# An antibody Fv against a Mesorhizobium DUF7352 protein

This site on a DUF7352 domain-containing protein from Mesorhizobium mixes charged side chains, exposed backbone and small nonpolar patches across strands, loops and a short helix. A binder must cover the nonpolar parts while replacing the hydrogen bonds that the polar parts make with water.

Target sequence: MGDKLNTIWKFKLSHEAAQSIKVPREYSFLSIGLDRDDHRCIWLMVNADAPPVQLEIIKVATGDRPVPHLGDYLGTISQDGNIWHYFTGPGHAGNTRTSFHYHTRSNG

Starting Fv: VH: EVQLVESGGGLVQPGGSLRLSCAASGFTLSDYYIHWVRQAPGKGLEWVASIYAKAGYTYYADSVKGRFTISADTSKNTAYLQMNSLRAEDTAVYYCARSNDGYLSSPMAYWGQGTLVTVSS VL: DIQMTQSPSSLSASVGDRVTITCRASQSISNFLAWYQQKPGKAPKLLIYSADDLQSGVPSRFSGSRSGTDFTLTISSLQPEDFATYYCQQSYIYYALTFGQGTKVEIK

Here is the predicted structure of the unmutated complex.
């Protein structure tokens, strides 16, 4: 196991209302937005040596019917006249993969 | 090792009630989704209800809403399915299942042996 | 609700054959698809999750794939112990999970 979050990785997001992406199990959320090429992306501080896990991401449009039990809010992307709100999925609610706090607080 | 053991099945008349138990061992129940899935004789699998006790989330299939209640007792590491107003079409083997490692809510990685519920006059 | 339609409903094959079972979702479900195997008198067993991820302890002759809303379970070389019924299951709508109707595989 690596001892700390040691880099920042970008992960491209699909256009789907829900998706799951493979990320290092030791990560902390940094930001969500558009890259230089207008791709929707999420940036995570990661331990690059950690084994992968699935991160669920849910996209909700302004005015959509509510879905039950979304996870943590990640941010909002405005693109081409659309406003998209992103959350982690229901399996992450109250149980985030923020081992980052352990490793960044190793002296705490 | 991860184990799930269902109990509480039996014969009951229409309109009656039963409570099923899903005793978990080898893991902390509240850290995972627990699902109830049923299978009528000779038929396929049908999802019934789910609970994520850590966050207090519950979900129900439309066919059981208002009649069934899923719950958990974390001190006993056990999930329950309270089934009220039972109907003949509720006759099935009832399985409990646990979500996969890696915090995914829905892939059902571990299953119990099932308990038979028969609703008949 | 999302309807999951499996085909074929049953098939017969010989040991060593390549077997393909398909599952079609009534709408996009991203990669939120699992495959289960169930032998008579036994509980289901998870084979594949996230459309193409092999569950730990499952033989590598099993694989999954996705093309749009069509999902495929492949057994590269059928073994006698693979006699079973196979179910797909969507979790895109995580609060209303649905299974396909099943595909029975018989060994000649």

Numbering is sequential along each chain. Every structure and outcome here comes from a computer prediction, with no assay behind it. Each trial alters the template, meaning the best design so far.

## The light-chain loops against the target strands

Trial 1 is heavy-chain S105->G + light-chain S30->Y. S105 grazes target E56, while S30 hydrogen-bonds to target E16 and the backbone of A18. The pair is predicted to hinder binding. The variant cannot be placed reliably, so its contacts are unknown. Tyrosine may be too large for the serine's niche, or glycine may loosen CDR-H3.

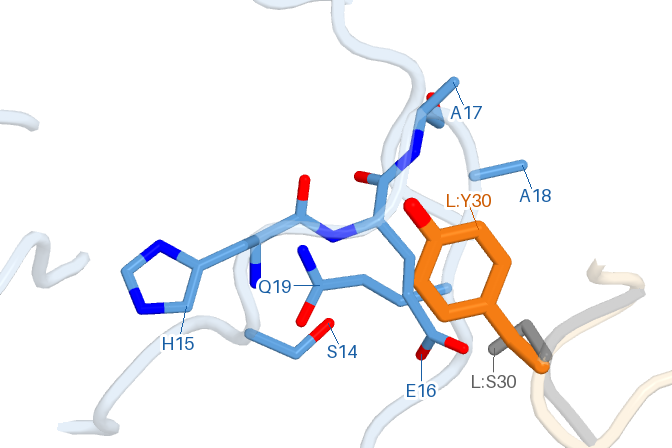
Light-chain S30->Y near target E16 and A18, with the old side chain gray, the new one orange and target residues blue. Here and below, any dashes link polar atoms that lie close in one sampled model; some don't hold up in repeat predictions, and the text doesn't count them.

Trial 2 is light-chain I93->P, at a CDR-L3 position with no lasting target contact. The change likely makes a tighter binder, and it enters the template. Proline packs against target A18, E56 and I58, and the pose shifts, bringing heavy-chain D101 onto target V53 and the Q54 backbone. The ring probably stiffens the loop while fitting a shallow, partly nonpolar patch.

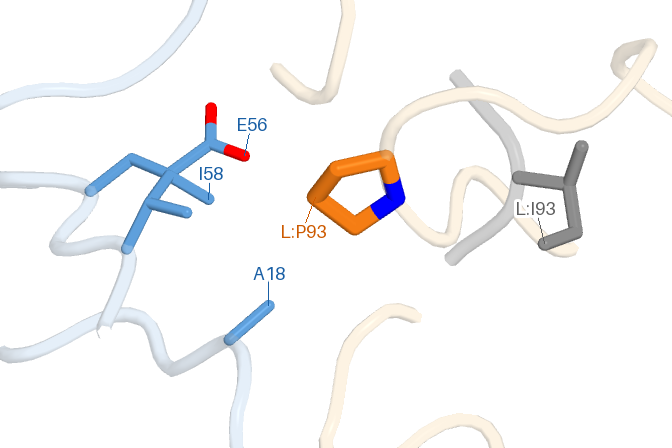
Light-chain I93->P with target A18, E56 and I58.

Trial 3 is light-chain S28->A + S50->N. S28 brushes target E16, and S50 hydrogen-bonds to target Q54. What this produces is unaltered predicted binding, so the template stays. Alanine leaves E16, while asparagine keeps the Q54 bond and adds packing. Neither difference seems to matter much.

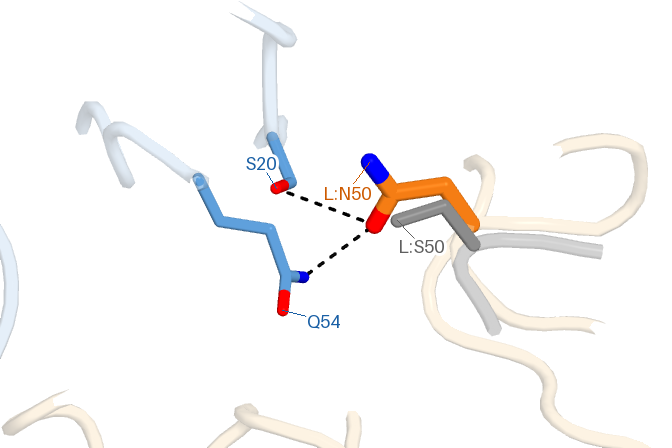
Light-chain S50->N with target S20 and Q54.

## CDR-H3 and CDR-L1

Trial 4 is heavy-chain S105->A + S106->G. In the template, S105 hydrogen-bonds to target E56 and S106 just reaches Q54. Predicted affinity stands above the template's, and both changes are kept. Neither new residue makes much contact, but heavy-chain L104 now packs on target Q54 and light-chain N31 gains a hydrogen bond to target S20. Smaller residues may let the neighboring loops settle better.

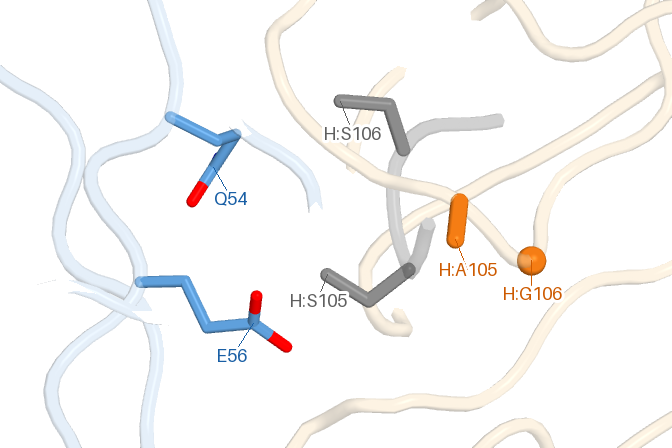
Heavy-chain S105->A + S106->G near target Q54 and E56.

Trial 5 is light-chain S30->T + N31->Q. S30 hydrogen-bonds to target E16, and N31 to both the side chain and backbone of target S20. This variant is likely a much looser binder than the template. No dependable pose emerges. Each change keeps its polar group but adds a carbon, which suggests that the fit depends on exact size and reach at one or both positions.

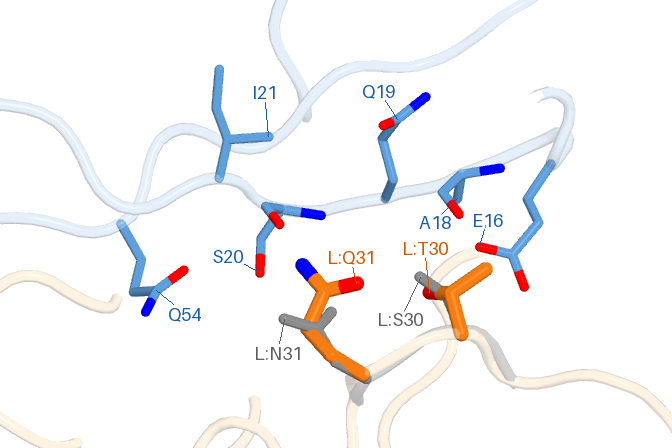
Light-chain S30->T + N31->Q beside target E16, A18 and S20.

Trial 6 is heavy-chain L104->R + light-chain S28->A. L104 lies against target Q54, and S28 now hydrogen-bonds to target E16. The model predicts impaired binding. R104 bonds to the backbone of target G91 and H92 instead of covering Q54, alanine gives up E16, and light-chain N31 loses a bond to S20. Since S28->A was tolerated earlier, arginine is the likelier cause, though S28 had a weaker contact then.

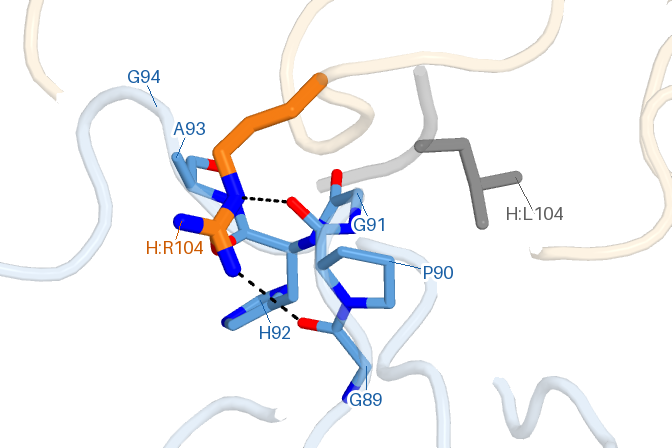
Heavy-chain L104->R with target G91, H92 and A93.

Trial 7 is heavy-chain L104->D + light-chain S30->V, replacing the leucine on target Q54 and the serine bonded to target E16. For this binder, the pair is expected to hinder binding severely. The pose is too uncertain to read. Valine has no hydroxyl for E16, and aspartate puts a negative charge where leucine packed, so either could be responsible.

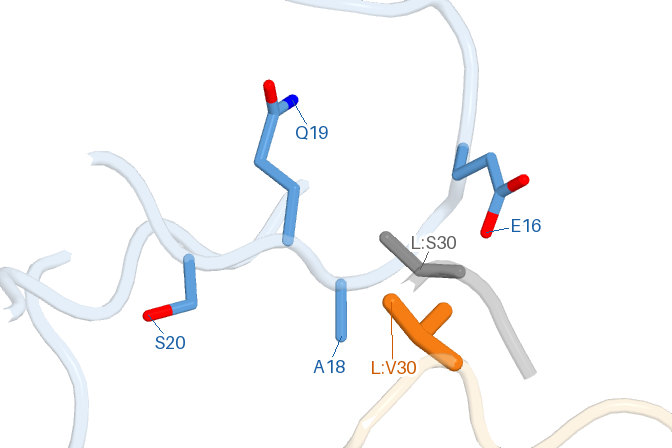
Light-chain S30->V near target E16, A18 and S20.

Trial 8 is heavy-chain L104->D + light-chain N31->K, at the residues meeting target Q54 and S20. These changes likely make the binder far looser, and again its placement is unresolved. Lysine cannot mimic asparagine's short amide and may be repelled by nearby target K22. Aspartate is shared with the previous trial but is never tested alone.

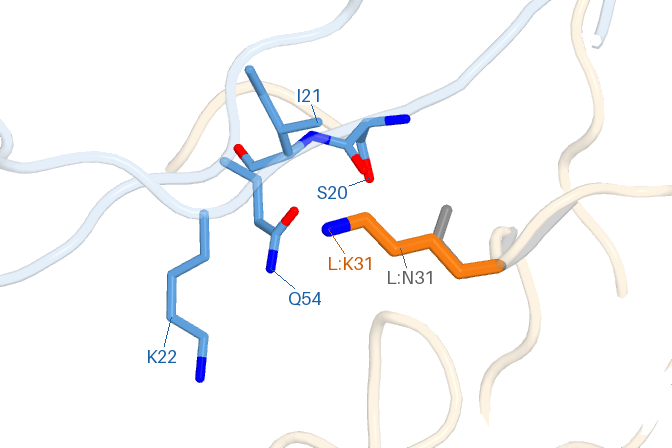
Light-chain N31->K beside target S20, K22 and Q54.

## The heavy chain around target P90 to N95

Trial 9 is heavy-chain D31->F + Y52->S. D31 skims target A93, and Y52 lightly touches target P90, H92 and A93. The result is unchanged predicted binding, and neither change is retained. Phenylalanine only brushes A93 and N95, and serine has no lasting contact. Both positions appear peripheral in this template.

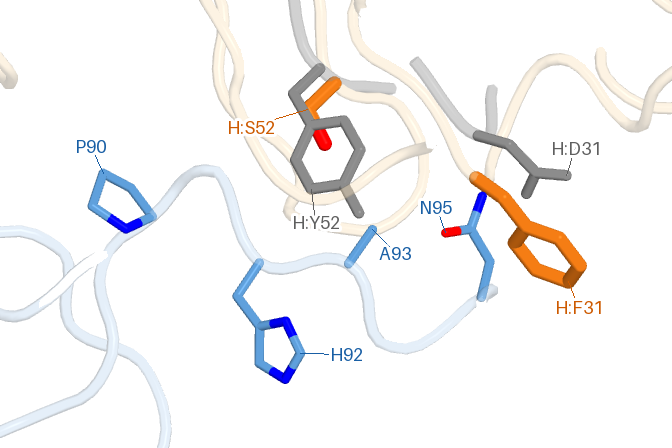
Heavy-chain D31->F + Y52->S near target P90, H92, A93 and N95.

Trial 10 is heavy-chain D31->Y + light-chain S30->T. D31 sits at the edge of target A93, and S30 hydrogen-bonds to target E16. Computed affinity falls far below the template's. Tyrosine packs on A93, but the pose shifts, threonine hardly reaches E16, and light-chain S28 loses its E16 bond too. Threonine is the stronger suspect, since an aromatic ring at heavy-chain 31 was tolerated and S30->T also figured in the drop in trial 5.

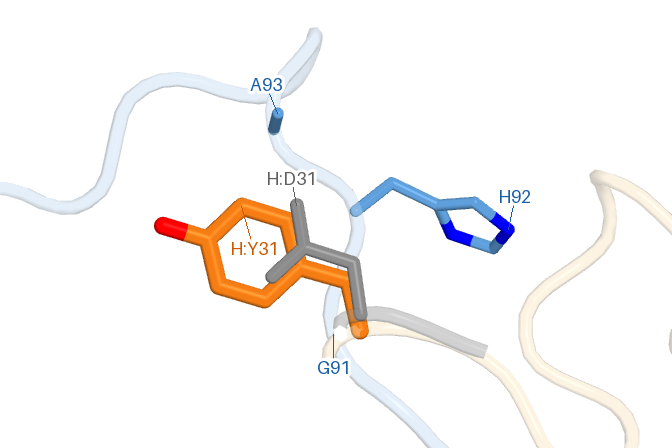
Heavy-chain D31->Y with target G91, H92 and A93.

Trial 11 is heavy-chain Y103->G + light-chain Y95->Q. Y103 packs widely, on target V53, Q54, H92, A93 and T96, while Y95 has no stable contact. The variant is likely tighter and becomes the template. Glycine only grazes target G91 and H92, and glutamine stays off the target. Heavy-chain Y52 now bonds to the G91 backbone and Y57 packs on P90, although heavy-chain Y33 loses its P90 bond and light-chain S28 its E16 bond. Removing bulk may let CDR-H2 seat better, but the contribution of each change is unknown.

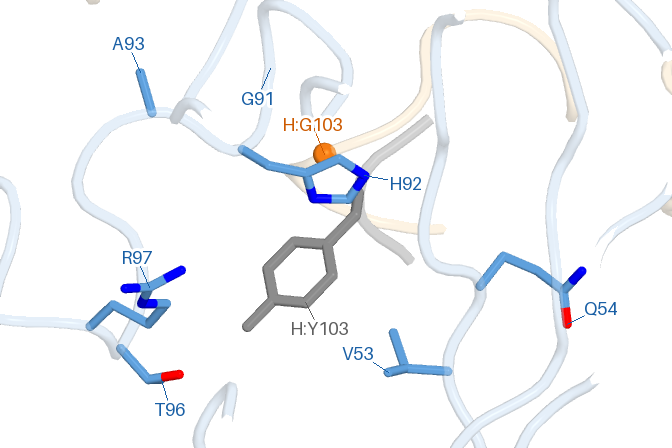
Heavy-chain Y103->G among target V53, Q54, H92, A93 and T96.

Trial 12 is heavy-chain Y33->W + Y59->F. Y33 lightly touches target P90 and G91, and Y59 brushes H69. The prediction is impaired binding. Tryptophan just reaches G91, and phenylalanine has no persistent contact. Such small differences do not explain the loss.

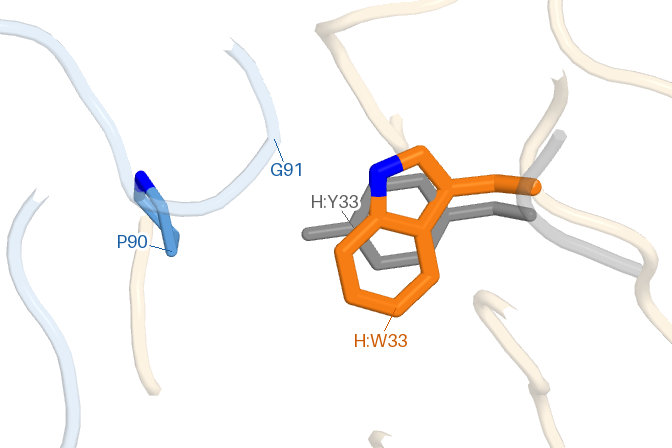
Heavy-chain Y33->W near target P90 and G91.

## Around target K22 and Q54

Trial 13 is light-chain F32->G + D53->E. F32 lies across target A18, Q19, S20 and E56, and D53 forms a salt bridge with target K22. The pair is predicted to hinder binding greatly. Glutamate keeps the bridge and adds a bond to Q54, but glycine covers nothing, and light-chain N31 loses its bond to the S20 backbone. The missing ring is the probable cause, since its flat face suits this surface of mostly small residues.

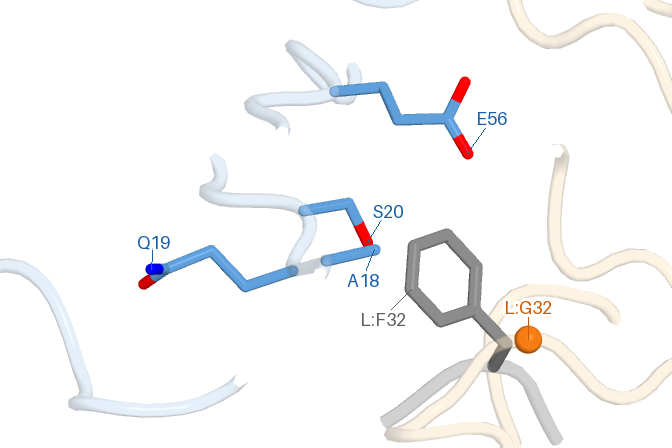
Light-chain F32->G over target A18, Q19, S20 and E56.

Trial 14 is heavy-chain D101->Y + G103->K. D101 packs on target V53 and bonds to the Q54 backbone, while G103 sits lightly against G91 and H92. This likely makes a much looser binder. Tyrosine keeps V53 but drops the backbone bond, lysine packs on G91 and H92, and light-chain N31 loses a bond to S20. The lost bonds may matter, as may returning bulk to position 103.

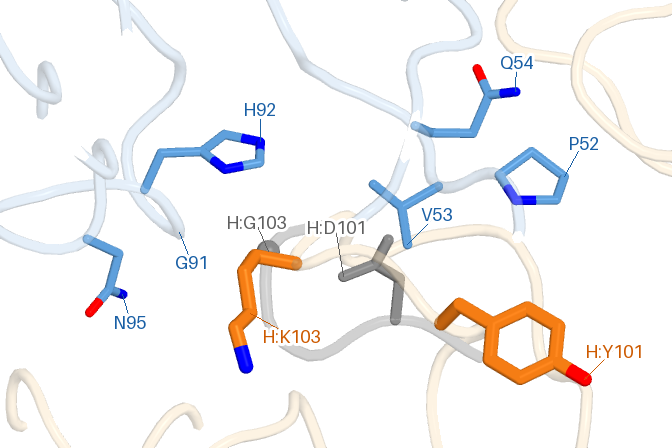
Heavy-chain D101->Y + G103->K with target V53, Q54, G91 and H92.

Trial 15 is light-chain S50->G + D53->S. S50 hydrogen-bonds to target Q54, and D53 pairs with target K22. What these changes produce is tighter predicted binding, and both join the template. Glycine only skims Q54, and serine replaces the salt bridge with a hydrogen bond to K22. The contacts offer no clear reason for the gain, though smaller, neutral residues may cost less to pull out of water.

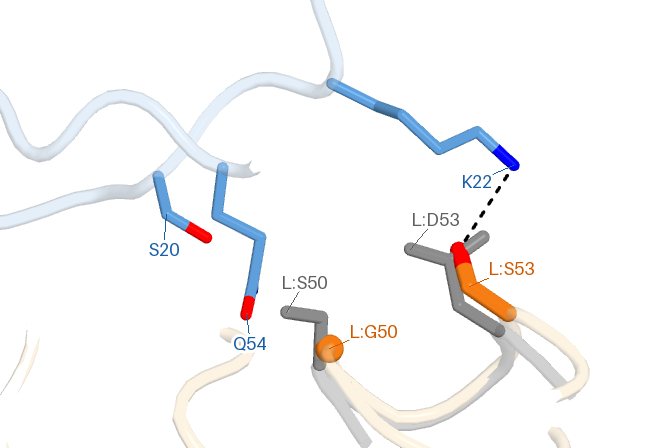
Light-chain S50->G + D53->S with target S20, K22 and Q54.

Trial 16 is heavy-chain Y57->R + light-chain Y49->F. Y57 packs on target H69 and P90, and framework residue Y49 on target Q54. Expected affinity stands below the template's. Arginine bonds to H69 but leaves P90. Phenylalanine extends its packing to P52 and V53, while light-chain S53 loses its bond to K22. Losing either that bond or the ring against P90 could account for the decline.

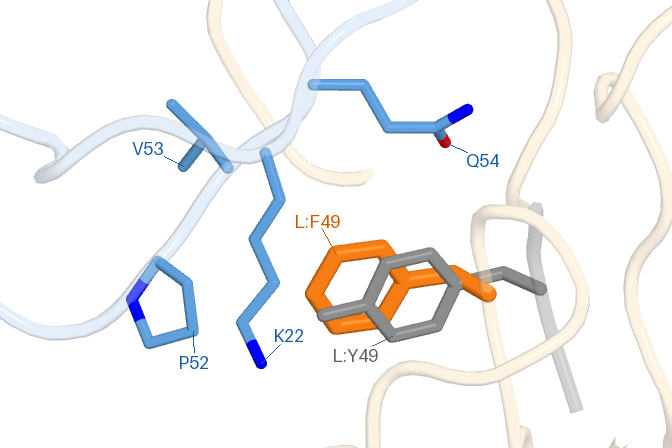
Light-chain Y49->F with target K22, P52, V53 and Q54.

## The assembled interface

The best design comes from trial 15. It carries heavy-chain Y103->G + S105->A + S106->G and light-chain S50->G + D53->S + I93->P + Y95->Q. It is predicted to bind far better than the starting Fv, with moderate confidence in the modelled interface.

Final Fv: VH: EVQLVESGGGLVQPGGSLRLSCAASGFTLSDYYIHWVRQAPGKGLEWVASIYAKAGYTYYADSVKGRFTISADTSKNTAYLQMNSLRAEDTAVYYCARSNDGGLAGPMAYWGQGTLVTVSS VL: DIQMTQSPSSLSASVGDRVTITCRASQSISNFLAWYQQKPGKAPKLLIYGADSLQSGVPSRFSGSRSGTDFTLTISSLQPEDFATYYCQQSYPYQALTFGQGTKVEIK

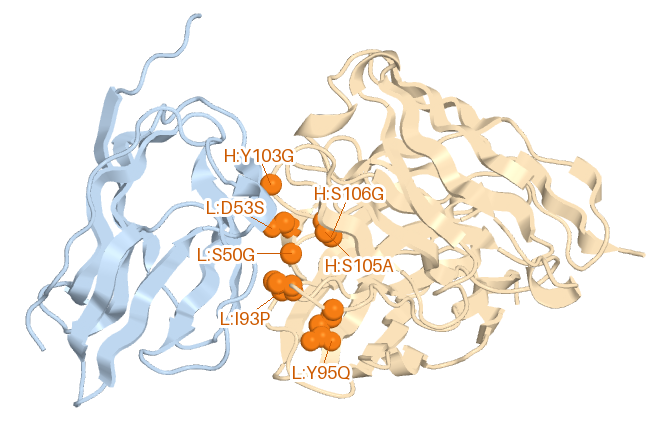
The whole final complex, with the target pale blue, the binder pale orange and side chains that differ from the start as orange spheres.

## What the target wants

Most changes were tested in pairs, so preferences at single positions are largely inferred. Along target E16 to S20, the predictions favor short polar side chains, serine at light-chain 30 and asparagine at 31, with an aromatic ring at 32. Light-chain R66 supplies a salt bridge to E16. Proline at light-chain 93, the only gain traced to a single change, suits the patch of target A18, E56 and I58.

Around target V53 and Q54, the predictions favor heavy-chain D101 for its backbone bond and nonpolar L104 for packing, with glycine or alanine at heavy-chain 103, 105 and 106. Small neutral residues suit light-chain 50 and 53, and target K22 needs no salt bridge. Tyrosines at heavy-chain 52 and 57 and light-chain 94 cover target H69, P90 and G91.

The predictions argue against enlarging or branching light-chain 30, lengthening 31, removing the ring at 32, and putting a charge at heavy-chain 104. Extra contact is a poor guide here, as the favored designs mostly trim side chains around those that carry the interface.